Side-chain changes in a minibinder against RuvC

The target was the crossover junction endodeoxyribonuclease RuvC from Chloroflexota.

Target sequence: MATGQAHTDALIVLGIDPGIAITGYGIVRVQGRDHTSLGFGAIRAPERLSRGERLLTIYRGLLQVIREWRPHEVAVEDFYAGHVRAAVAIGEARAMALLAAAQAELPVSLYKPLEVKQFVTSYGQGSKEQVQEMVRVLLELAEPPQPADAADALAVALCHCFRRASTPGRPGLSLTKGRGVRP

Starting binder: DAEWLFFLVAVARRAAAARRLTPRQRARFDRLAGPDAEHYIETLDAAGLRRYIRELKALAWSIVFGDPQ

Predicted starting complex, target first:
Amino acid sequence: MATGQAHTDALIVLGIDPGIAITGYGIVRVQGRDHTSLGFGAIRAPERLSRGERLLTIYRGLLQVIREWRPHEVAVEDFYAGHVRAAVAIGEARAMALLAAAQAELPVSLYKPLEVKQFVTSYGQGSKEQVQEMVRVLLELAEPPQPADAADALAVALCHCFRRASTPGRPGLSLTKGRGVRP
Amino acid sequence: DAEWLFFLVAVARRAAAARRLTPRQRARFDRLAGPDAEHYIETLDAAGLRRYIRELKALAWSIVFGDPQ
């Protein structure tokens, strides 16, 4: 039964910024009002690999991240490029994130780029470097996260933390009993 | 919305502690993130919360990157 103790239970969120060449990931732990980064990075799929090999690299890399950090929830950026080739490439990378989360039986939430940017910036404005610095400030990191894709992934995770917290009527935060106890 | 606002207040306090504020930033900080901020937030309706969030995000951004003027 979900009660008032939810603020003391830790939640681990994996944020993902999909991309065929570089997929960013970021891990945020939430306990009460404390939000900390447990780790972040990027999975690089070199251009000389075949498309299938690039997708496999992303998929396996994300499975490895999931095994290492044992997140309770996954948040993925849902970007739609205006050009068909870019849209296909991003869609393929996103599909690998969805597949990895499904394999691990983890819930996934999708967030549009504007949602994430409006969360970490004033009115959705800001350079790549400003987003990195704001993520550093929000998570109390010593240095701005590198690469920029990792900072973007952390921003996705943070957005999720607050979007899930503001959902009315959610009984006890589904992560408090079965999954939150283990980490 | 209130949990995000409490988080933004904490961010503004940390940013202000690490930096020198201009008089304009100081005035905004004292109004939005002063010692009574959490109490004041609890008095706000939904529209008030949304306005407060906008102002706090703008303040935090200003403290970190400077006012756009």
């Amino acid at each position: 039964m979900a009660t008032g103790q939810a603020h003391t239970d830790a939640l681990i969120v994996l944020g993902i910024d999909p991309g065929i060449a570089i997929t960013g990931y970021g891990i945020v732990r939430v306990q009460g009002r404390d939000h900390t980064s447990l780790g972040f990075g990027a999975i690089r799929a070199p251009e000389r690999l075949s498309r299938g090999e690039r997708l496999l690299t992303i998929y396996r890399g994300l499975l490895q991240v999931i095994r290492e950090w044992r997140p309770h929830e996954v948040a993925v950026e849902d970007f739609y490029a205006g050009h068909v080739r870019a849209a296909v490439a991003i869609g393929e990378a996103r599909a690998m994130a969805l597949l990895a989360a499904a394999q691990a039986e983890l819930p996934v939430s999708l967030y549009k780029p504007l949602e994430v940017k409006q969360f970490v910036t004033s009115y959705g404005q800001g350079s790549k470097e400003q987003v990195q610095e704001m993520v550093r400030v929000l998570l109390e990191l010593a240095e701005p996260p590198q690469p920029a894709d990792a900072a973007d992934a952390l921003a996705v995770a943070l957005c999720h933390c607050f979007r899930r917290a503001s959902t009315p009527g959610r009984p006890g935060l589904s992560l408090t009993k079965g999954r939150g106890v283990r980490p | 919305d209130a949990e995000w606002l409490f988080f933004l207040v904490a961010v503004a306090r940390r940013a202000a502690a690490a930096r020198r504020l201009t008089p304009r930033q100081r005035a905004r900080f004292d109004r939005l993130a002063g010692p009574d901020a959490e109490h004041y937030i609890e008095t706000l309706d939904a529209a008030g919360l949304r306005r407060y969030i906008r102002e706090l995000k703008a303040l935090a951004w200003s403290i970190v990157f400077g006012d756009p003027q």

All structures and binding effects described here were predicted by computation, and none was measured in an experiment.

1. The first change was F7L, in the binder's first helix, where Phe7 lay against the target's His35, Leu138 and Phe162. The variant ranked lower than the start, which remained the working design. No reliable complex emerged, so I could only infer that leucine was too small to replace the aromatic ring.

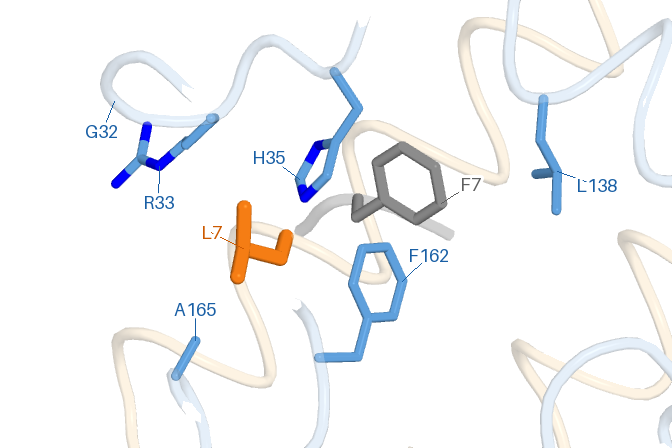
F7L near the target's His35, Leu138 and Phe162, with the old side chain in gray, the new one in orange and target residues in blue. In every panel, a dashed line is a polar contact in that particular model; only those that persist from model to model count as bonds in the text.

2. A60L altered the binder's fourth helix, where Ala60 only grazed the target's Met134. The result was a large predicted gain, and this became the working design. Leu60 rested firmly against Met134, suggesting that its longer nonpolar side chain filled space that a methyl group had left open.

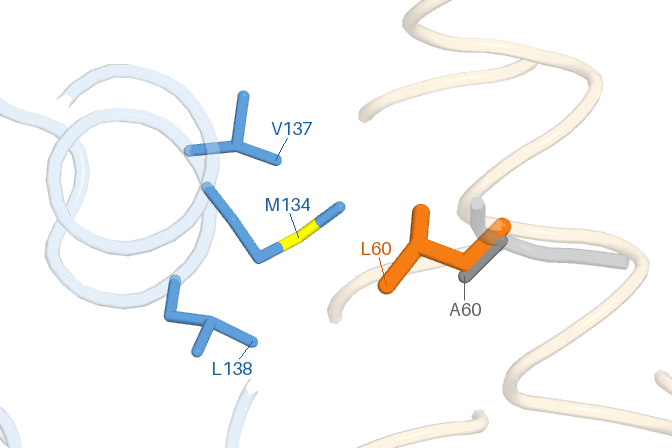
A60L beside the target's Met134, Val137 and Leu138.

3. Next door, W61S replaced a tryptophan that spread across the target's Thr121, Ser122, Gly126, Gln130 and Met134. This variant was predicted to bind far worse and was dropped. Ser61 merely brushed the target's Ser122 and Tyr123. Removing the indole probably cost a broad buried surface spanning the target's loop and adjoining helix.

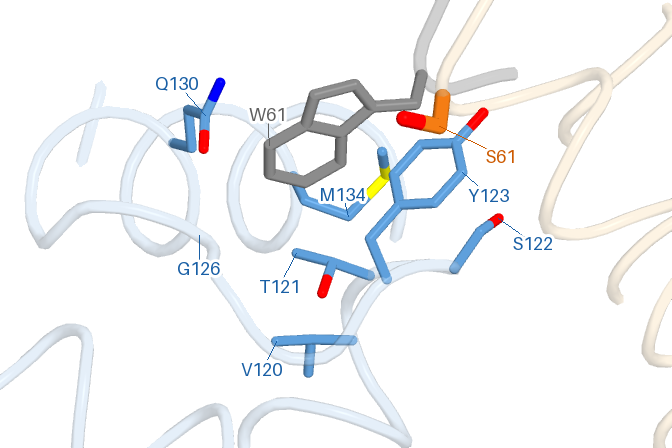
W61S with the target's Thr121, Ser122, Tyr123, Gln130 and Met134.

4. F65Y added a hydroxyl to Phe65, a fourth-helix residue in contact with the target's Gln130, Glu133 and Met134. It ranked far lower, so phenylalanine stayed. The binder could not be placed with confidence, leaving no contacts to explain the result. Possibly the hydroxyl lacked room or a hydrogen-bond partner.

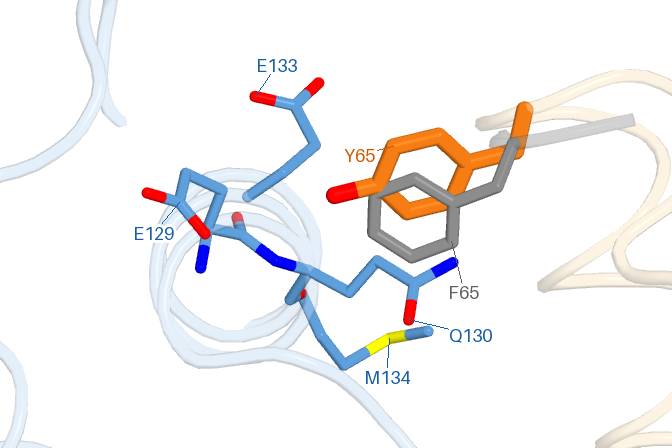
F65Y beside the target's Gln130, Glu133 and Met134.

5. This step combined D1S and L60F. Asp1, at the binder's N terminus, skimmed the target's Ser166, while Leu60 sat against its Met134. The pair brought a large predicted loss, and neither was kept. There was no dependable model of the complex. A rigid ring may have been too bulky at position 60, but its effect could not be separated from that of D1S.

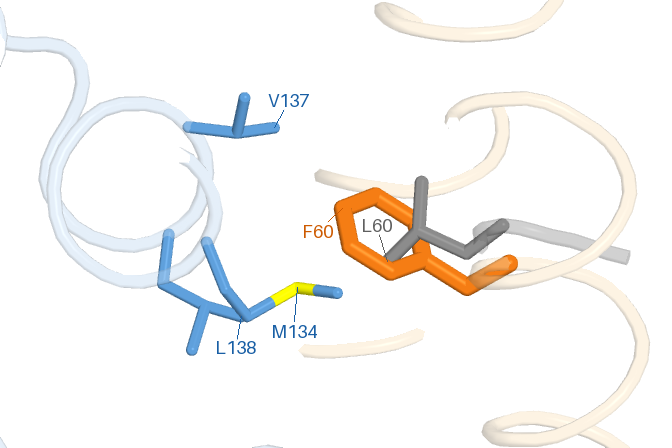
L60F near the target's Met134, Val137 and Leu138.

6. F65I put a branched aliphatic side chain in place of the ring that lay along the target's Gln130, Glu133 and Met134. The ranking was about the same, and the working design kept Phe65. Ile65 held on to Gln130 and Glu133 but not Met134, and the binder's Val64 now reached Glu133 too. Aromaticity seemed dispensable here, given another nonpolar group that fitted.

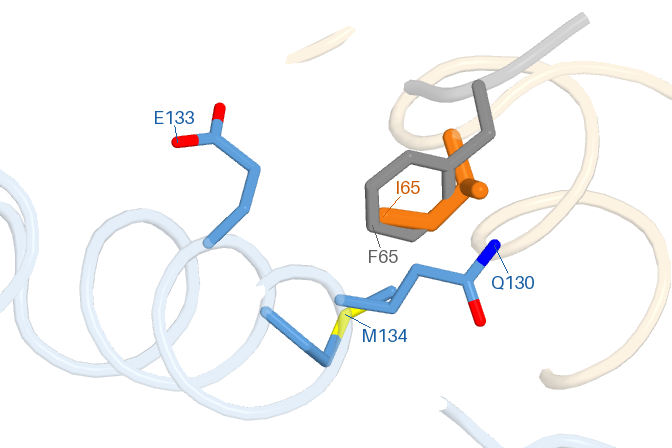
F65I with the target's Gln130, Glu133 and Met134.

7. F6L and R14F were made together in the first helix. Phe6 leaned on the target's Arg33, and Arg14 lay against its Glu140, forming a salt bridge. The variant ranked far lower and was set aside, with no trustworthy placement on the target. Trading a charge pair for a hydrophobic ring beside a carboxylate was a plausible cause, although neither change was tested alone.

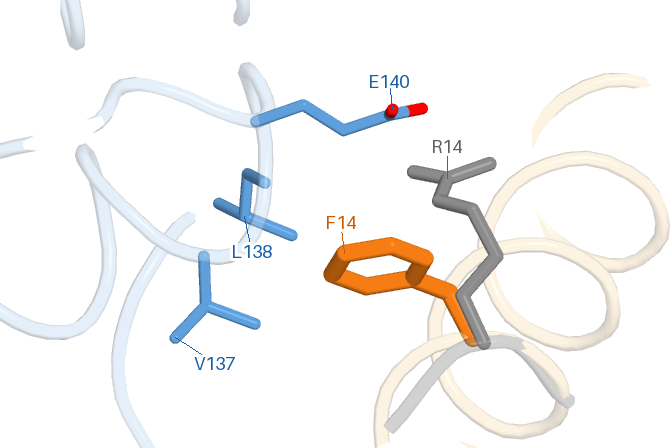
R14F, laid onto the earlier design's pose, near the target's Val137, Leu138 and Glu140.

8. W61L returned to the tryptophan that covered the target's Thr121, Ser122, Gly126, Gln130 and Met134. Predicted binding was far worse, and Trp61 was retained. Leu61 still met Thr121, Ser122 and Met134 but no longer reached Gly126 or Gln130. Elsewhere, the binder's Trp4 picked up the target's His35, Val11 picked up Val137, and Lys57 hydrogen-bonded to the Phe119 backbone, while Phe7 lost Phe162. Together with the serine result, this suggested that position 61 needed breadth as well as hydrophobicity.

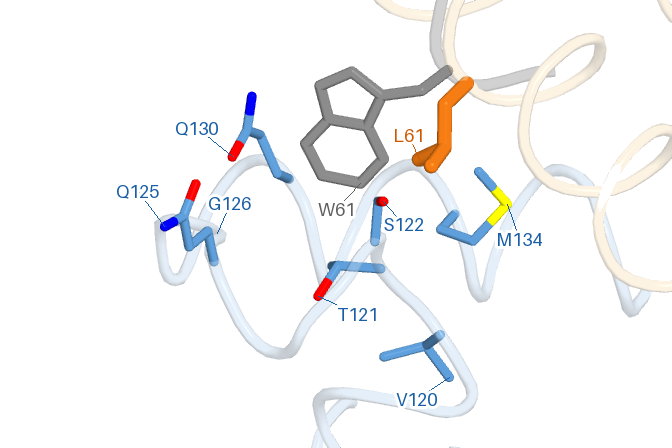
W61L among the target's Thr121, Ser122, Gly126, Gln130 and Met134.

9. W4E introduced an acid into the first helix, where Trp4 contacted the target's Phe119 and Phe162. It ranked higher and was carried forward. Glu4 lay against the same rings, and the binder's Lys57 gained a hydrogen bond to the Phe119 backbone. The glutamate's methylenes may have supplied enough packing, but the contacts did not clearly explain why it outranked tryptophan.

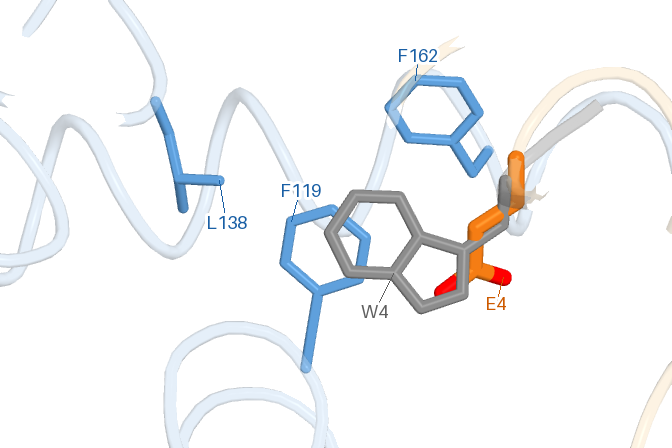
W4E beside the target's Phe119, Leu138 and Phe162.

10. D1M came with L5A. In the working design, Asp1 lightly touched the target's Phe162, and Leu5, in the first helix, made no lasting contact with the target. Together they gave a predicted gain, and both were adopted. Met1 only grazed the target's Ser166, Ala5 stayed off the interface, and the bond from the binder's Lys57 to the target's Phe119 disappeared. These contacts did not account for the gain, and neither change could be credited alone.

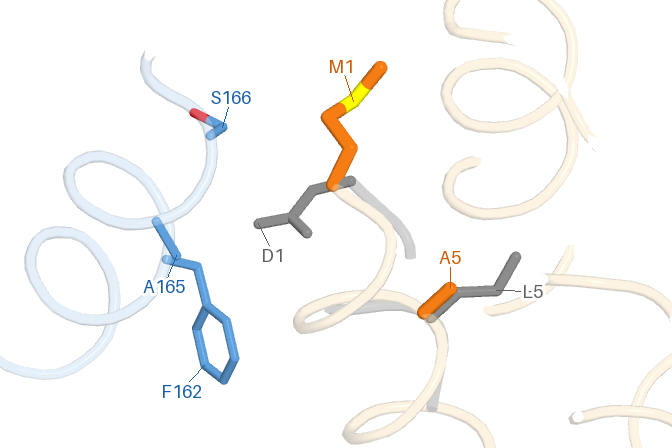
D1M and L5A, shown with the target's Phe162, Ala165 and Ser166.

11. F6M and F65R replaced two binder rings, Phe6 on the target's Arg33 and Phe65 on its Gln130, Glu133 and Met134. The combination ranked far lower and was discarded. Met6 scarcely reached Arg33, and Arg65 kept only Gln130, forming no salt bridge with Glu133. The binder's Val64 exchanged the target's Val137 for Glu133. Thinner packing at either site could have been responsible.

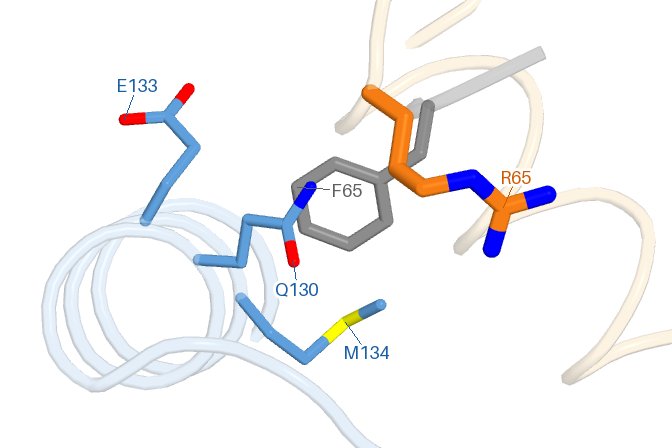
F65R near the target's Gln130, Glu133 and Met134.

12. F65Q placed a neutral amide where Phe65 met the target's Gln130, Glu133 and Met134. A large predicted loss followed, leaving the working design as it was. Gln65 made only glancing contact with Gln130, although the binder's Val64 gained Glu133. Since isoleucine had been tolerated, this patch probably favored a nonpolar partner for the aliphatic portions of its side chains.

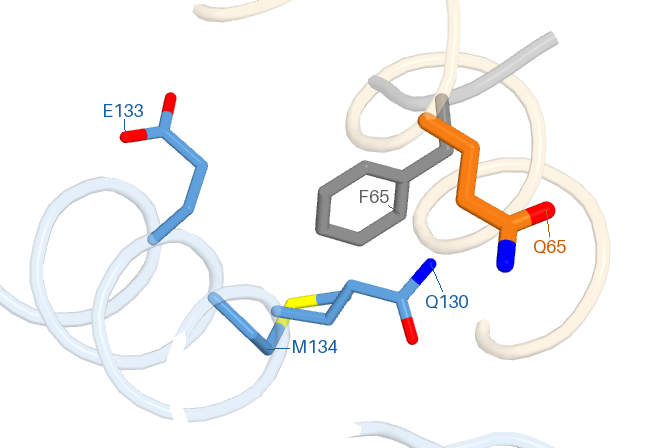
F65Q alongside the target's Gln130, Glu133 and Met134.

13. F6Y added a hydroxyl to the first-helix ring that rested on the target's Arg33. Predicted binding was essentially unchanged, and Phe6 stayed. Tyr6 preserved the Arg33 contact, presumably because either ring could lie along the arginine. The hydrogen bond between the binder's Lys57 and the target's Phe119 backbone returned without evident benefit.

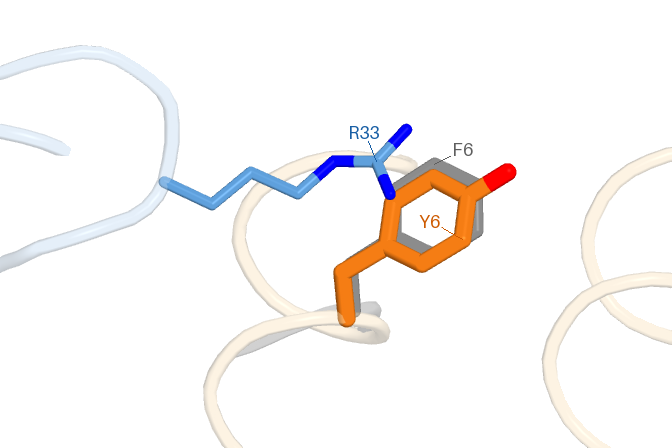
F6Y next to the target's Arg33.

14. F7H substituted an imidazole for the phenyl ring set against the target's His35, Leu138 and Phe162. The variant was predicted to bind far worse and was not kept. His7 retained all those neighbors and even added a hydrogen bond to the Leu138 backbone, so lost partners were not the explanation. More likely, burying a smaller, polar ring in a largely hydrophobic site cost more than the bond repaid.

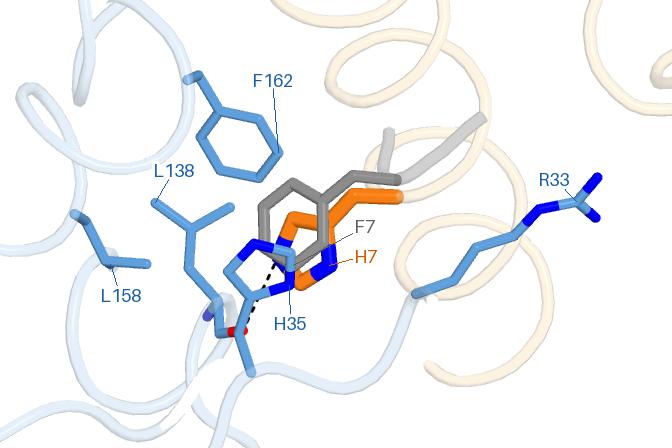
F7H among the target's His35, Leu138, Leu158 and Phe162.

15. R26Q removed a charge from the binder's second helix, where Arg26 had no persistent contact with the target. It ranked about level with the working design and was not adopted. Gln26 was likewise away from the interface, which probably explained the indifference.

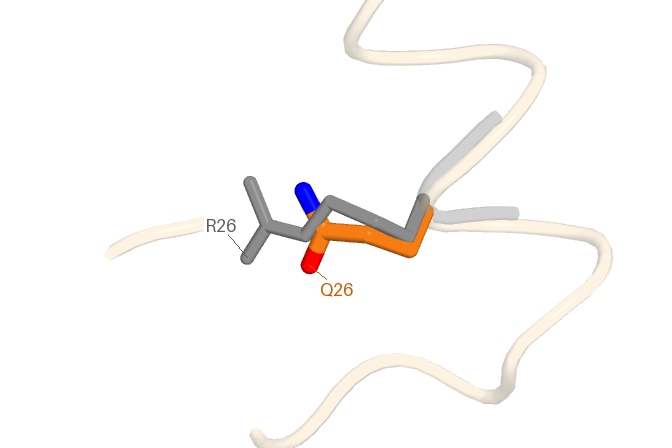
R26Q, with no target residue near enough to be drawn.

The best design overall was the one from step 10, carrying D1M, W4E, L5A and A60L. It ranked far higher than the start, and its interface was predicted with confidence.

Final binder: MAEEAFFLVAVARRAAAARRLTPRQRARFDRLAGPDAEHYIETLDAAGLRRYIRELKALLWSIVFGDPQ

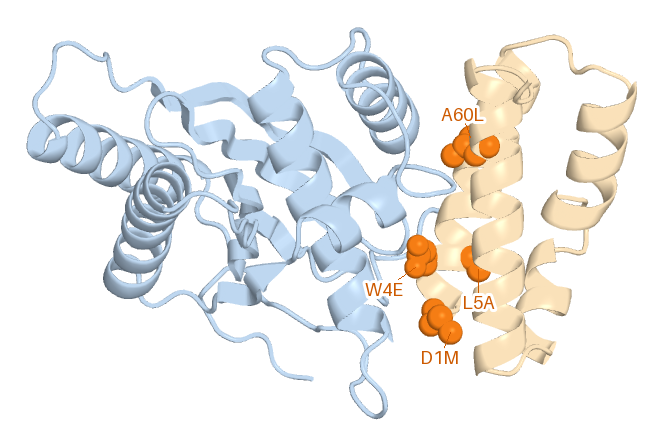
The final complex, with the target in pale blue, the binder in pale orange and the side chains that differ from the start as orange spheres.

The predictions favored a binder whose first and fourth helices covered the target's nonpolar surface around Met134, Leu138 and Phe162. On the fourth helix, that meant leucine rather than alanine at 60, the broad ring of tryptophan at 61, and a fully nonpolar residue, phenylalanine or isoleucine, at 65. On the first, it meant phenylalanine at 7, phenylalanine or tyrosine at 6, and glutamate in preference to tryptophan at 4. The binder's Val11 and Val64 added hydrophobic contact, its Lys57 bonded to the target's Gln118 backbone, and its Glu3 and Arg14 formed salt bridges with the target's Arg33 and Glu140, although none of these was varied alone.

The changes to avoid, by these predictions, were smaller side chains at binder positions 7 and 61 and polar groups at 7 and 65, even a single added hydroxyl at 65. Phenylalanine at 14 or 60 and arginine at 65 also looked unfavorable, with the reservation that each was seen only alongside another change.